# Editing a minibinder against a bacterial BFN domain-containing protein

The binder, a 71-residue minibinder with three helices, covered a mixed surface on a bacterial BFN domain-containing protein: a helix and the loop after it, the neighboring strands, and a largely hydrophobic stretch near the C-terminus.

Target sequence: MQVDSIRVHMPSGQHVVILKEKETDRYLPIWIGIYEANAIALKITGITPERPITHDLVANILQSAEMRLKKIQVTSLTNEVFFARLFLAVNGKEVEIDSRPSDAIALAVRMTCPILVSQDVLDKAGVFPEKEEEEDDKLSIFKELINSMDLPDLEGPPPEKS

Starting binder sequence: SAFKRFLRELARMFEDVLRNIPPEDMIDELRRRFQRLLRRWRRRLSEEQILIGMQILIEMFKYVRRRYLGQ

Computed backbone of the complex, before any changes:
Amino acid sequence: MQVDSIRVHMPSGQHVVILKEKETDRYLPIWIGIYEANAIALKITGITPERPITHDLVANILQSAEMRLKKIQVTSLTNEVFFARLFLAVNGKEVEIDSRPSDAIALAVRMTCPILVSQDVLDKAGVFPEKEEEEDDKLSIFKELINSMDLPDLEGPPPEKS
Amino acid sequence: SAFKRFLRELARMFEDVLRNIPPEDMIDELRRRFQRLLRRWRRRLSEEQILIGMQILIEMFKYVRRRYLGQ
């Protein structure tokens, strides 16, 4: 799975990380806190804050201690709560640490490791959205922005459309 | 509102990059310009508004990759 986007659900003010399955159009939305959403968004955008944030510090500690984050896995969904695990290599042995998916994802994007999701979680919460419906809801601001632009038509529509 | 003005400046930034920056440099230029814009605006925006700005930037990256970089 890869991080596809971070979204704010405006009615609730809740934040969602959207994971995409690499070989299908299946998505997994995971509700997360604003600080963890911010940590993920900073890394995906490549924006570097002036000071390391908590997730930067954790990644630096692991790297300095020569602990390798091999993978993370979203392991279960129980009573609307998502659970994850970190899989670390420490002195040739594997160590597993319980984690929120939000924190696990924030570390995985920093340390460039696989993001795995159990089949049980995908079966319970995975979605195959209609691209048109999802695009309309999540991209309305972006579409409005594009439509307001006076862009050159590099590979544009036929010249007879106005 | 401050957020509406921020969004208008973000739109202008995106349009300018698409018109004037070579495709291979667009992602890096968007990032650099967004970071400068954010430094000017961060004190006038909430954490949610900044995150929405980054969400829009992620969509800009996806648009450039798809439209201009064949991804």
């Amino acid at each position: 799975m890869q991080v596809d986007s971070i979204r704010v659900h405006m009615p609730s003010g809740q934040h969602v990380v959207i994971l995409k399955e690499k070989e299908t159009d299946r998505y997994l939305p995971i509700w997360i806190g604003i600080y963890e959403a911010n940590a993920i968004a900073l890394k995906i955008t490549g924006i570097t804050p002036e000071r390391p944030i908590t997730h930067d510090l954790v990644a630096n500690i692991l790297q300095s201690a020569e602990m390798r984050l091999k993978k993370i896995q979203v392991t279960s969904l129980t009573n609307e709560v998502f659970f994850a695990r970190l899989f670390l290599a420490v002195n040739g042995k594997e160590v597993e640490i319980d984690s929120r998916p939000s924190d696990a994802i924030a570390l995985a994007v920093r340390m460039t490791c696989p993001i795995l999701v159990s089949q049980d979680v995908l079966d319970k919460a995975g979605v195959f959205p209609e691209k048109e419906e999802e695009e309309d809801d999540k991209l309305s601001i972006f579409k409005e922005l594009i439509n307001s632009m006076d862009l050159p038509d590099l590979e544009g529509p036929p010249p007879e459309k106005s | 509102s401050a957020f509406k003005r921020f969004l208008r400046e973000l739109a202008r930034m995106f349009e300018d990059v698409l018109r004037n920056i070579p495709p291979e440099d667009m992602i890096d230029e968007l990032r650099r310009r967004f970071q400068r814009l954010l430094r000017r605006w961060r004190r006038r925006l909430s954490e949610e508004q900044i995150l929405i700005g980054m969400q829009i930037l992620i969509e800009m990256f996806k648009y450039v990759r798809r439209r201009y970089l064949g991804q």

All structures and binding outcomes here are a model's predictions, not measurements. Each trial was compared with the parent sequence, meaning the best design up to that point. Edits always refer to binder residues.

## Trial 1: L18V, I56A, M60K

With L18V, I56A and M60K, the design ranked far lower, and the starting sequence was retained. Binder L18 had rested on target L151 and binder I56 on target I141, while binder M60 grazed target F142 and L145. The variant could not be placed reliably. Shrinking side chains and adding a charge beside this hydrophobic stretch may both have hurt.

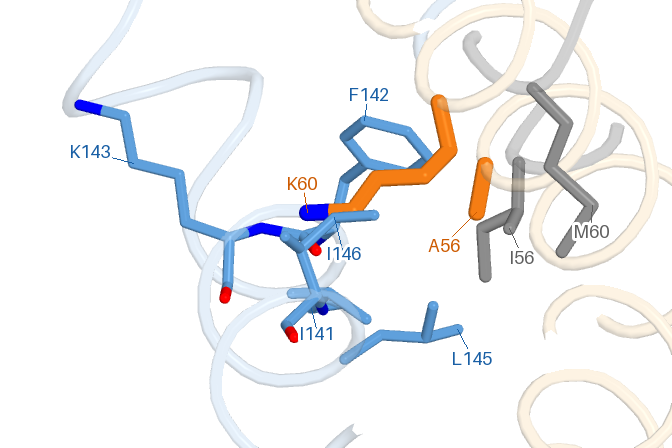
I56A and M60K laid onto the parent's pose near target I141, F142 and L145, with old side chains gray, new ones orange and target residues blue. Dashes in these pictures mark polar contacts in a single prediction; some don't hold up in repeat predictions, and the text doesn't count them.

## Trial 2: D25N, Q55I

The calculation favored D25N with Q55I, and both entered the parent sequence. Binder position 25 made no lasting contact in either form. In helix 3, Q55 had lain against target I6 and R7, whereas isoleucine settled on I6 alone. Binder I58 also gained target A41, and binder E15 lost target M149. A branched nonpolar side chain plausibly suited the strand's isoleucine, although neither edit was tested alone.

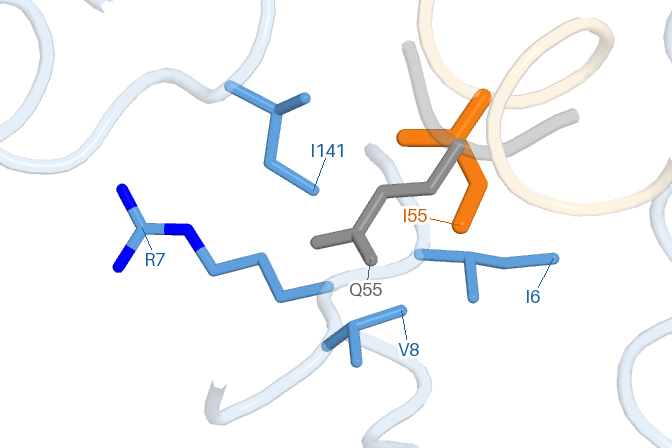
Q55I beside target I6, R7 and V8.

## Trial 3: A11M, F14I, M54D

A11M, F14I and M54D together ranked far worse and were discarded. Binder M54 had nestled among target A41, L42 and I47, binder F14 had met target F142, and binder A11 had no regular partner. No trustworthy pose emerged. Burying aspartate in a nonpolar patch is a likely cost, but the helix 1 edits could have contributed.

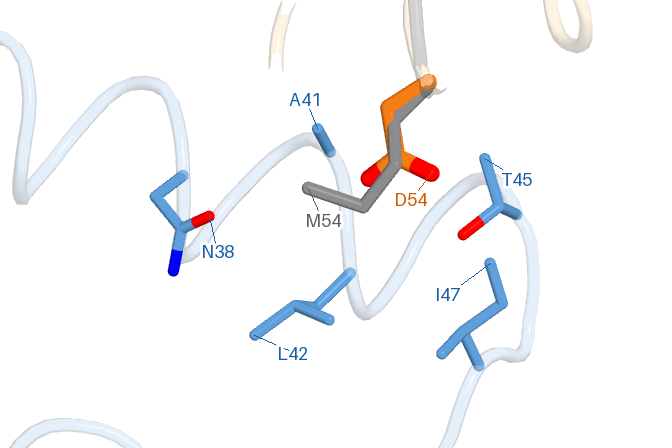
M54D overlaid on the parent's pose near target A41, L42 and I47.

## Trial 4: R31P, K62L

The pair R31P and K62L was strongly disfavored and was not kept. Binder R31 had hydrogen-bonded to the backbone of target T45 and leaned on G46, and binder K62 had formed a salt bridge with target D4. The variant's placement was uncertain. Neither new side chain can make those polar interactions, and proline may also have distorted helix 2.

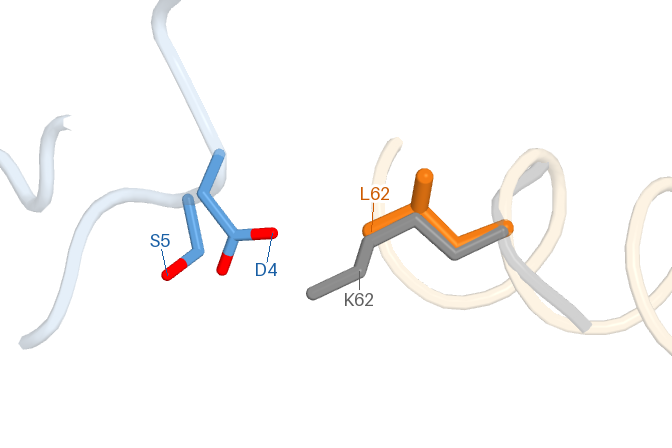
K62L superimposed on the parent's pose beside target D4 and S5.

## Trial 5: F14M, R42H, I56W

F14M, R42H and I56W left the ranking about level, so the parent sequence stood. Binder position 14 still met target F142, while position 42 lost a faint touch on target E50. The pose moved, and position 56 exchanged target I141 for L151. The hydrophobic C-terminal stretch seemed able to accommodate different nonpolar shapes.

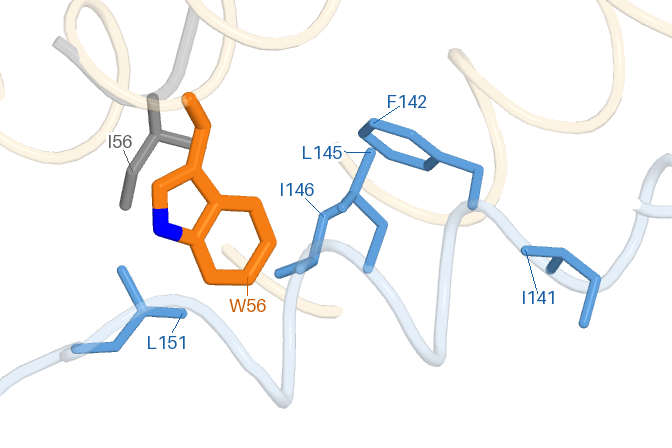
I56W among target I141, F142, L145 and L151.

## Trial 6: R31S, I55F

Combining R31S with I55F gave a design expected to be a much weaker binder, and it was dropped. Serine kept the hydrogen bond to target T45 but no longer covered G46. Phenylalanine reached target I6, R7 and K138, yet binder E48 and I58 lost target I34 and A41, respectively. The bulky ring may have disturbed the seating of helix 3, and the missing arginine may also have mattered.

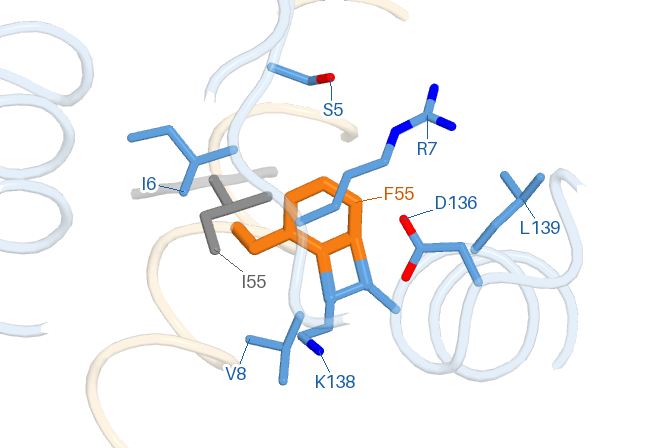
I55F near target I6, R7 and K138.

## Trial 7: R19L, M54L

R19L plus M54L ranked far lower, leaving the parent sequence unchanged. Binder R19 had no persistent contact, and binder M54 had sat against target A41, L42 and I47. The model found no dependable pose. These contacts do not explain so large a drop or show which edit caused it.

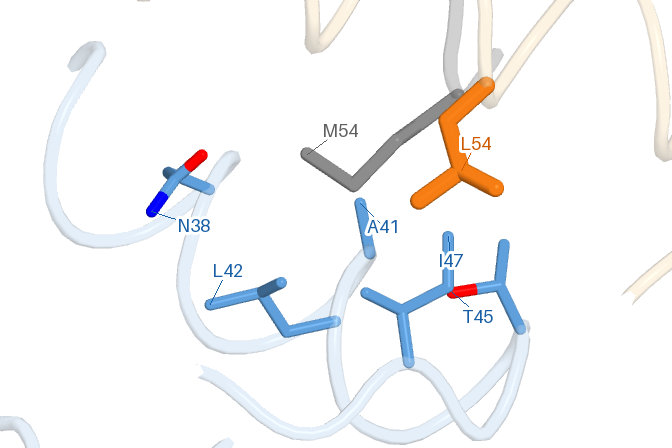
M54L laid onto the parent's pose by target A41, L42 and I47.

## Trial 8: K4G, E15I, I55A

The calculation heavily disfavored K4G, E15I and I55A, and none was carried forward. Of the original binder residues, only I55 had a stable partner, target I6. The new complex was too uncertain to interpret. Alanine probably fell short of the strand, and glycine may have destabilized helix 1.

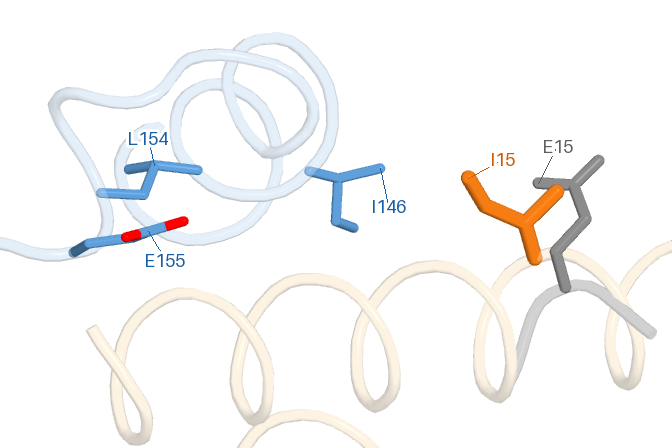
E15I with target I146, L154 and E155.

## Trial 9: E47I, I55L

A variant carrying E47I and I55L ranked much worse and was set aside. Binder E47 had only brushed target I34, while binder I55 had rested on target I6. No reliable arrangement was predicted. Position 55 may be sensitive to side-chain branching, or position 47 may need a polar residue.

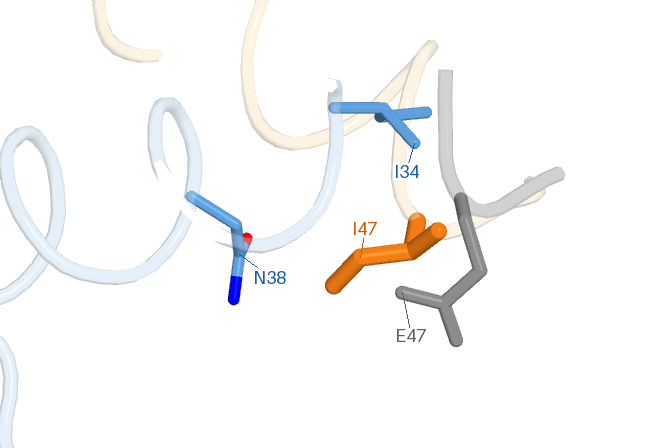
E47I overlaid on the parent's pose near target I34 and N38.

## Trial 10: R8K, E59D

R8K and E59D made little difference to the ranking and were not adopted. Binder position 8 stayed without a lasting contact, and aspartate at 59 touched target F142 as glutamate had. Binder L51 and K62 gained packing against target N38 and D4, respectively, while binder E48 lost its hydrogen bond to target H15. Both edits preserved charge, consistent with the even result.

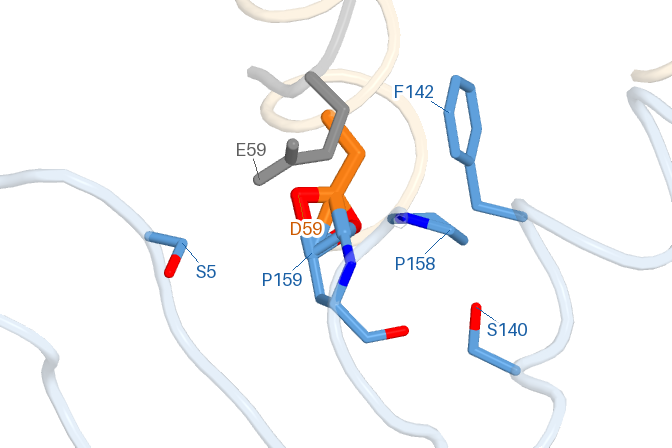
E59D near target S5, S140 and F142.

## Trial 11: E47D, L51F

The design with E47D and L51F ranked lower, so the parent sequence stayed. At binder position 51, the ring kept target H15 and A37 and added N38 and A41. However, position 47 lost its light touch on target I34, and binder E48 lost both that residue and its hydrogen bond to target H15. Despite gains farther along the interface, the larger ring may have crowded the start of helix 3.

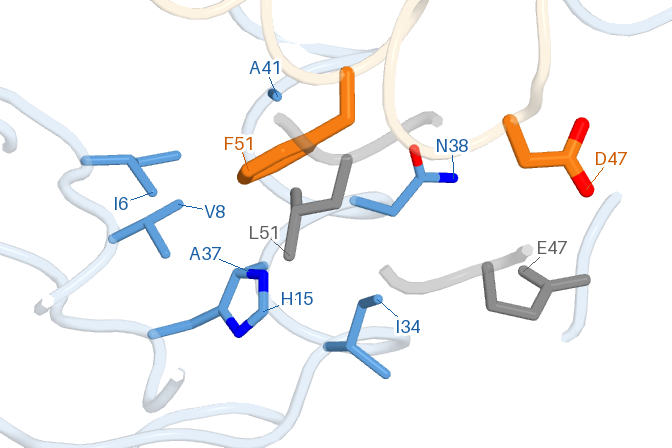
L51F and E47D facing target H15, I34, A37 and N38.

## Trial 12: L38F, M54L

L38F together with M54L ranked higher and became the parent sequence. In helix 2, binder L38 had lacked a consistent contact, but phenylalanine reached target L42, I47 and P49. Leucine at 54 kept methionine's partners, target A41, L42 and I47. The binder shifted, so that its E47 met target Y35 and hydrogen-bonded to N38, while its E48 and I58 left target I34 and A41.

The ring plausibly extended the nonpolar cover around target I47. M54L had also been part of the steep drop in trial 7, a reminder that a combined result is no verdict on a single edit.

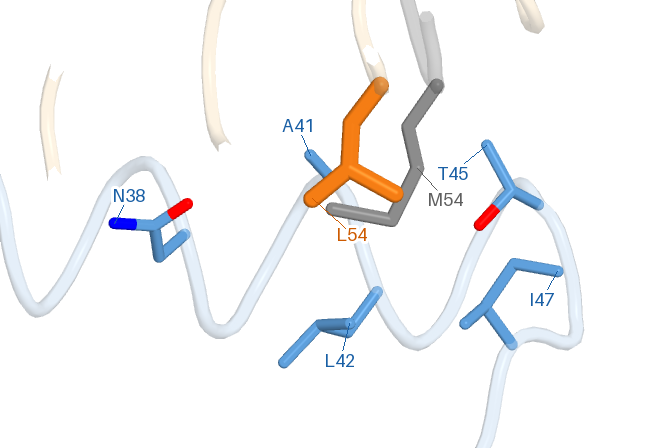
M54L against target A41, L42 and I47.

## Trial 13: A11V, R31L

A11V and R31L were expected to make a weaker binder and were left out. Binder position 11 moved from target M149 to L151. Leucine at 31 lay against target G46 and I47 but lacked the hydrogen bond to the T45 backbone. Binder K62 also lost its salt bridge with target D4. These polar losses may have outweighed new contacts with target I34 and N38.

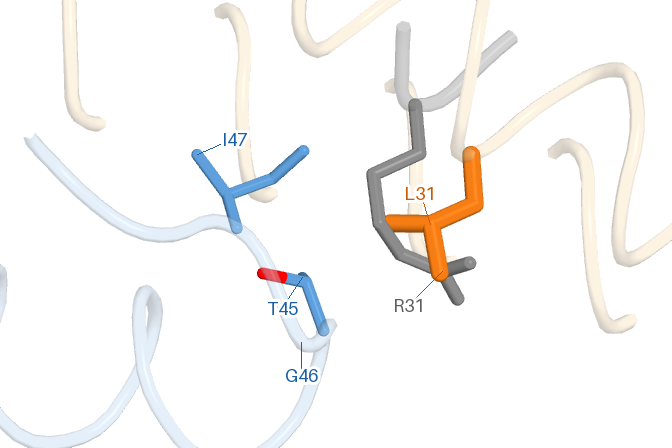
R31L beside target T45, G46 and I47.

## Trial 14: R31F, I50L, Y68F

The set R31F, I50L and Y68F ranked far worse and was rejected. Binder I50 had scarcely reached target N38, and binder Y68 had no steady partner, whereas binder R31 had engaged target T45 and G46. Losing arginine's hydrogen bond is a reasonable suspect, but the variant gave no credible pose in which to check this.

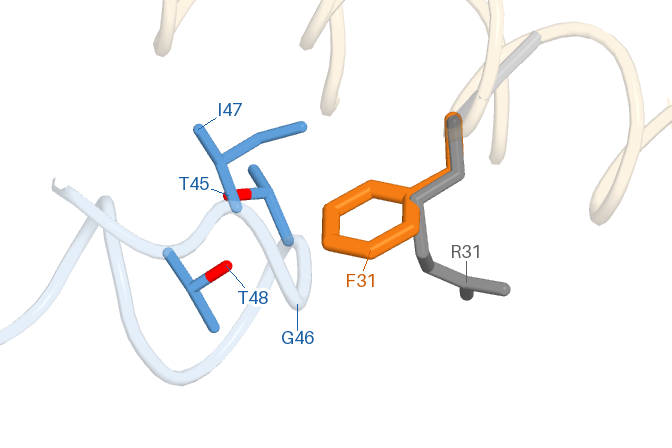
R31F superimposed on the parent's pose near target T45, G46 and I47.

## Trial 15: A11M, I58Q, E59D

With A11M, I58Q and E59D, the design was expected to be a stronger binder, and it became the parent sequence. Binder A11 had touched only target M149, and methionine added L145 and I146. Position 58 left target I44 and T45, its glutamine instead meeting target S5 and hydrogen-bonding to the I6 backbone. Binder D59 kept target F142 and formed a salt bridge with R7, while binder K62 lost a hydrogen bond to the backbone of target D4.

Methionine's reach likely suited the hydrophobic stretch, and an amide can satisfy exposed strand backbone. Credit cannot be divided, and E59D had shown no such salt bridge in trial 10.

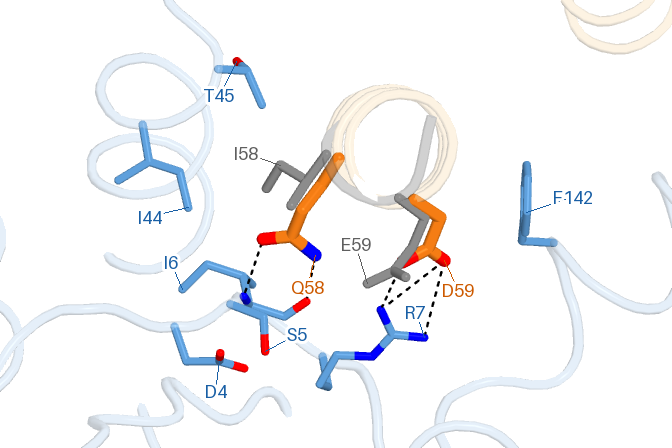
I58Q and E59D near target S5, I6, R7 and F142.

## Trial 16: N20S, Q35R, I55E

N20S, Q35R and I55E were disfavored as a group and not retained. Binder position 20 remained without a regular contact. As the pose changed, position 35 traded packing on target I47 and T48, and a hydrogen bond to the T48 backbone, for a bond to the G46 backbone. Glutamate at 55 gained a salt bridge with target R7 and a hydrogen bond to the V8 backbone but lost I6. The new polar bonds apparently did not repay the lost packing.

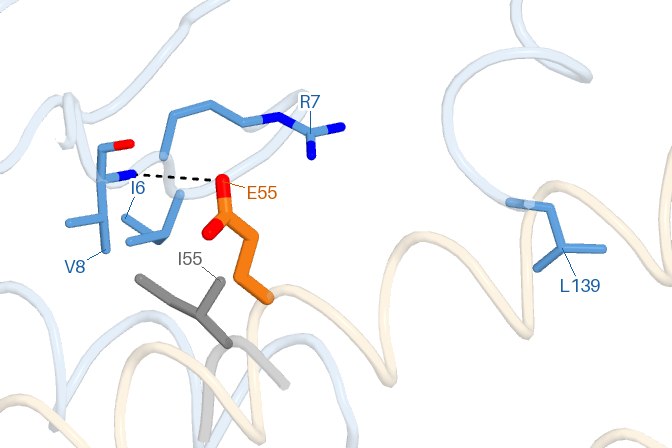
I55E alongside target I6, R7 and V8.

## Trial 17: E15Y, L51W, I56V

After E15Y, L51W and I56V, the design ranked worse, and the parent sequence was kept. Tryptophan retained leucine's partners and added target A41. However, binder position 15 lost target L151, position 56 lost target F142 and L145, and binder D59 lost its salt bridge with target R7. Thinner coverage of the C-terminal stretch may explain the decline.

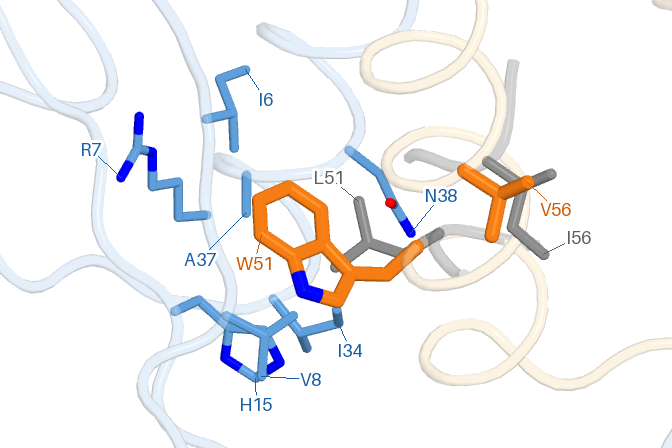
L51W and I56V with target V8, H15, I34 and N38.

## The final design

The best design came from trial 15 and ranked far higher than the start, with a confidently predicted interface. It carried A11M, D25N, L38F, M54L, Q55I, I58Q and E59D.

Final sequence: SAFKRFLRELMRMFEDVLRNIPPENMIDELRRRFQRLFRRWRRRLSEEQILIGLIILQDMFKYVRRRYLGQ

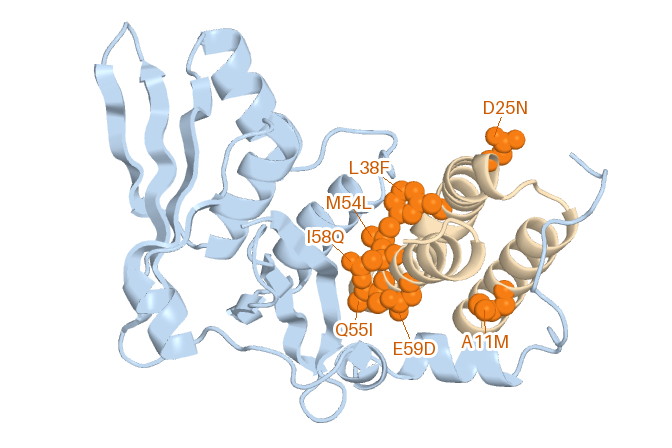
The final complex, with the target pale blue, the binder pale orange and side chains that differ from the start as orange spheres.

## What this target wants from a binder

Because edits came in groups, these preferences are inferences. The predictions favored a nonpolar center, with binder F34, F38, L54 and L57 gathered around target I47. They also favored hydrophobic cover of target F142, L145, I146 and M149, shared among binder M11, F14, I56, M60 and Y63. Near the strands, medium-sized aliphatic side chains fared best: binder L51 by target H15, and binder I55 on target I6.

Around that center, the favored design used polar side chains with specific partners. Binder R31, Q35 and Q58 bonded to the target backbone at T45, T48 and I6, respectively, and binder E47, E48 and D59 paired with target N38, H15 and R7.

The predictions argued against charges at binder positions 54, 55 and 60, aromatic rings at 51 and 55, smaller side chains at 56, and every tested replacement of R31. Extra contacts at one position were generally not favored when established ones were lost elsewhere.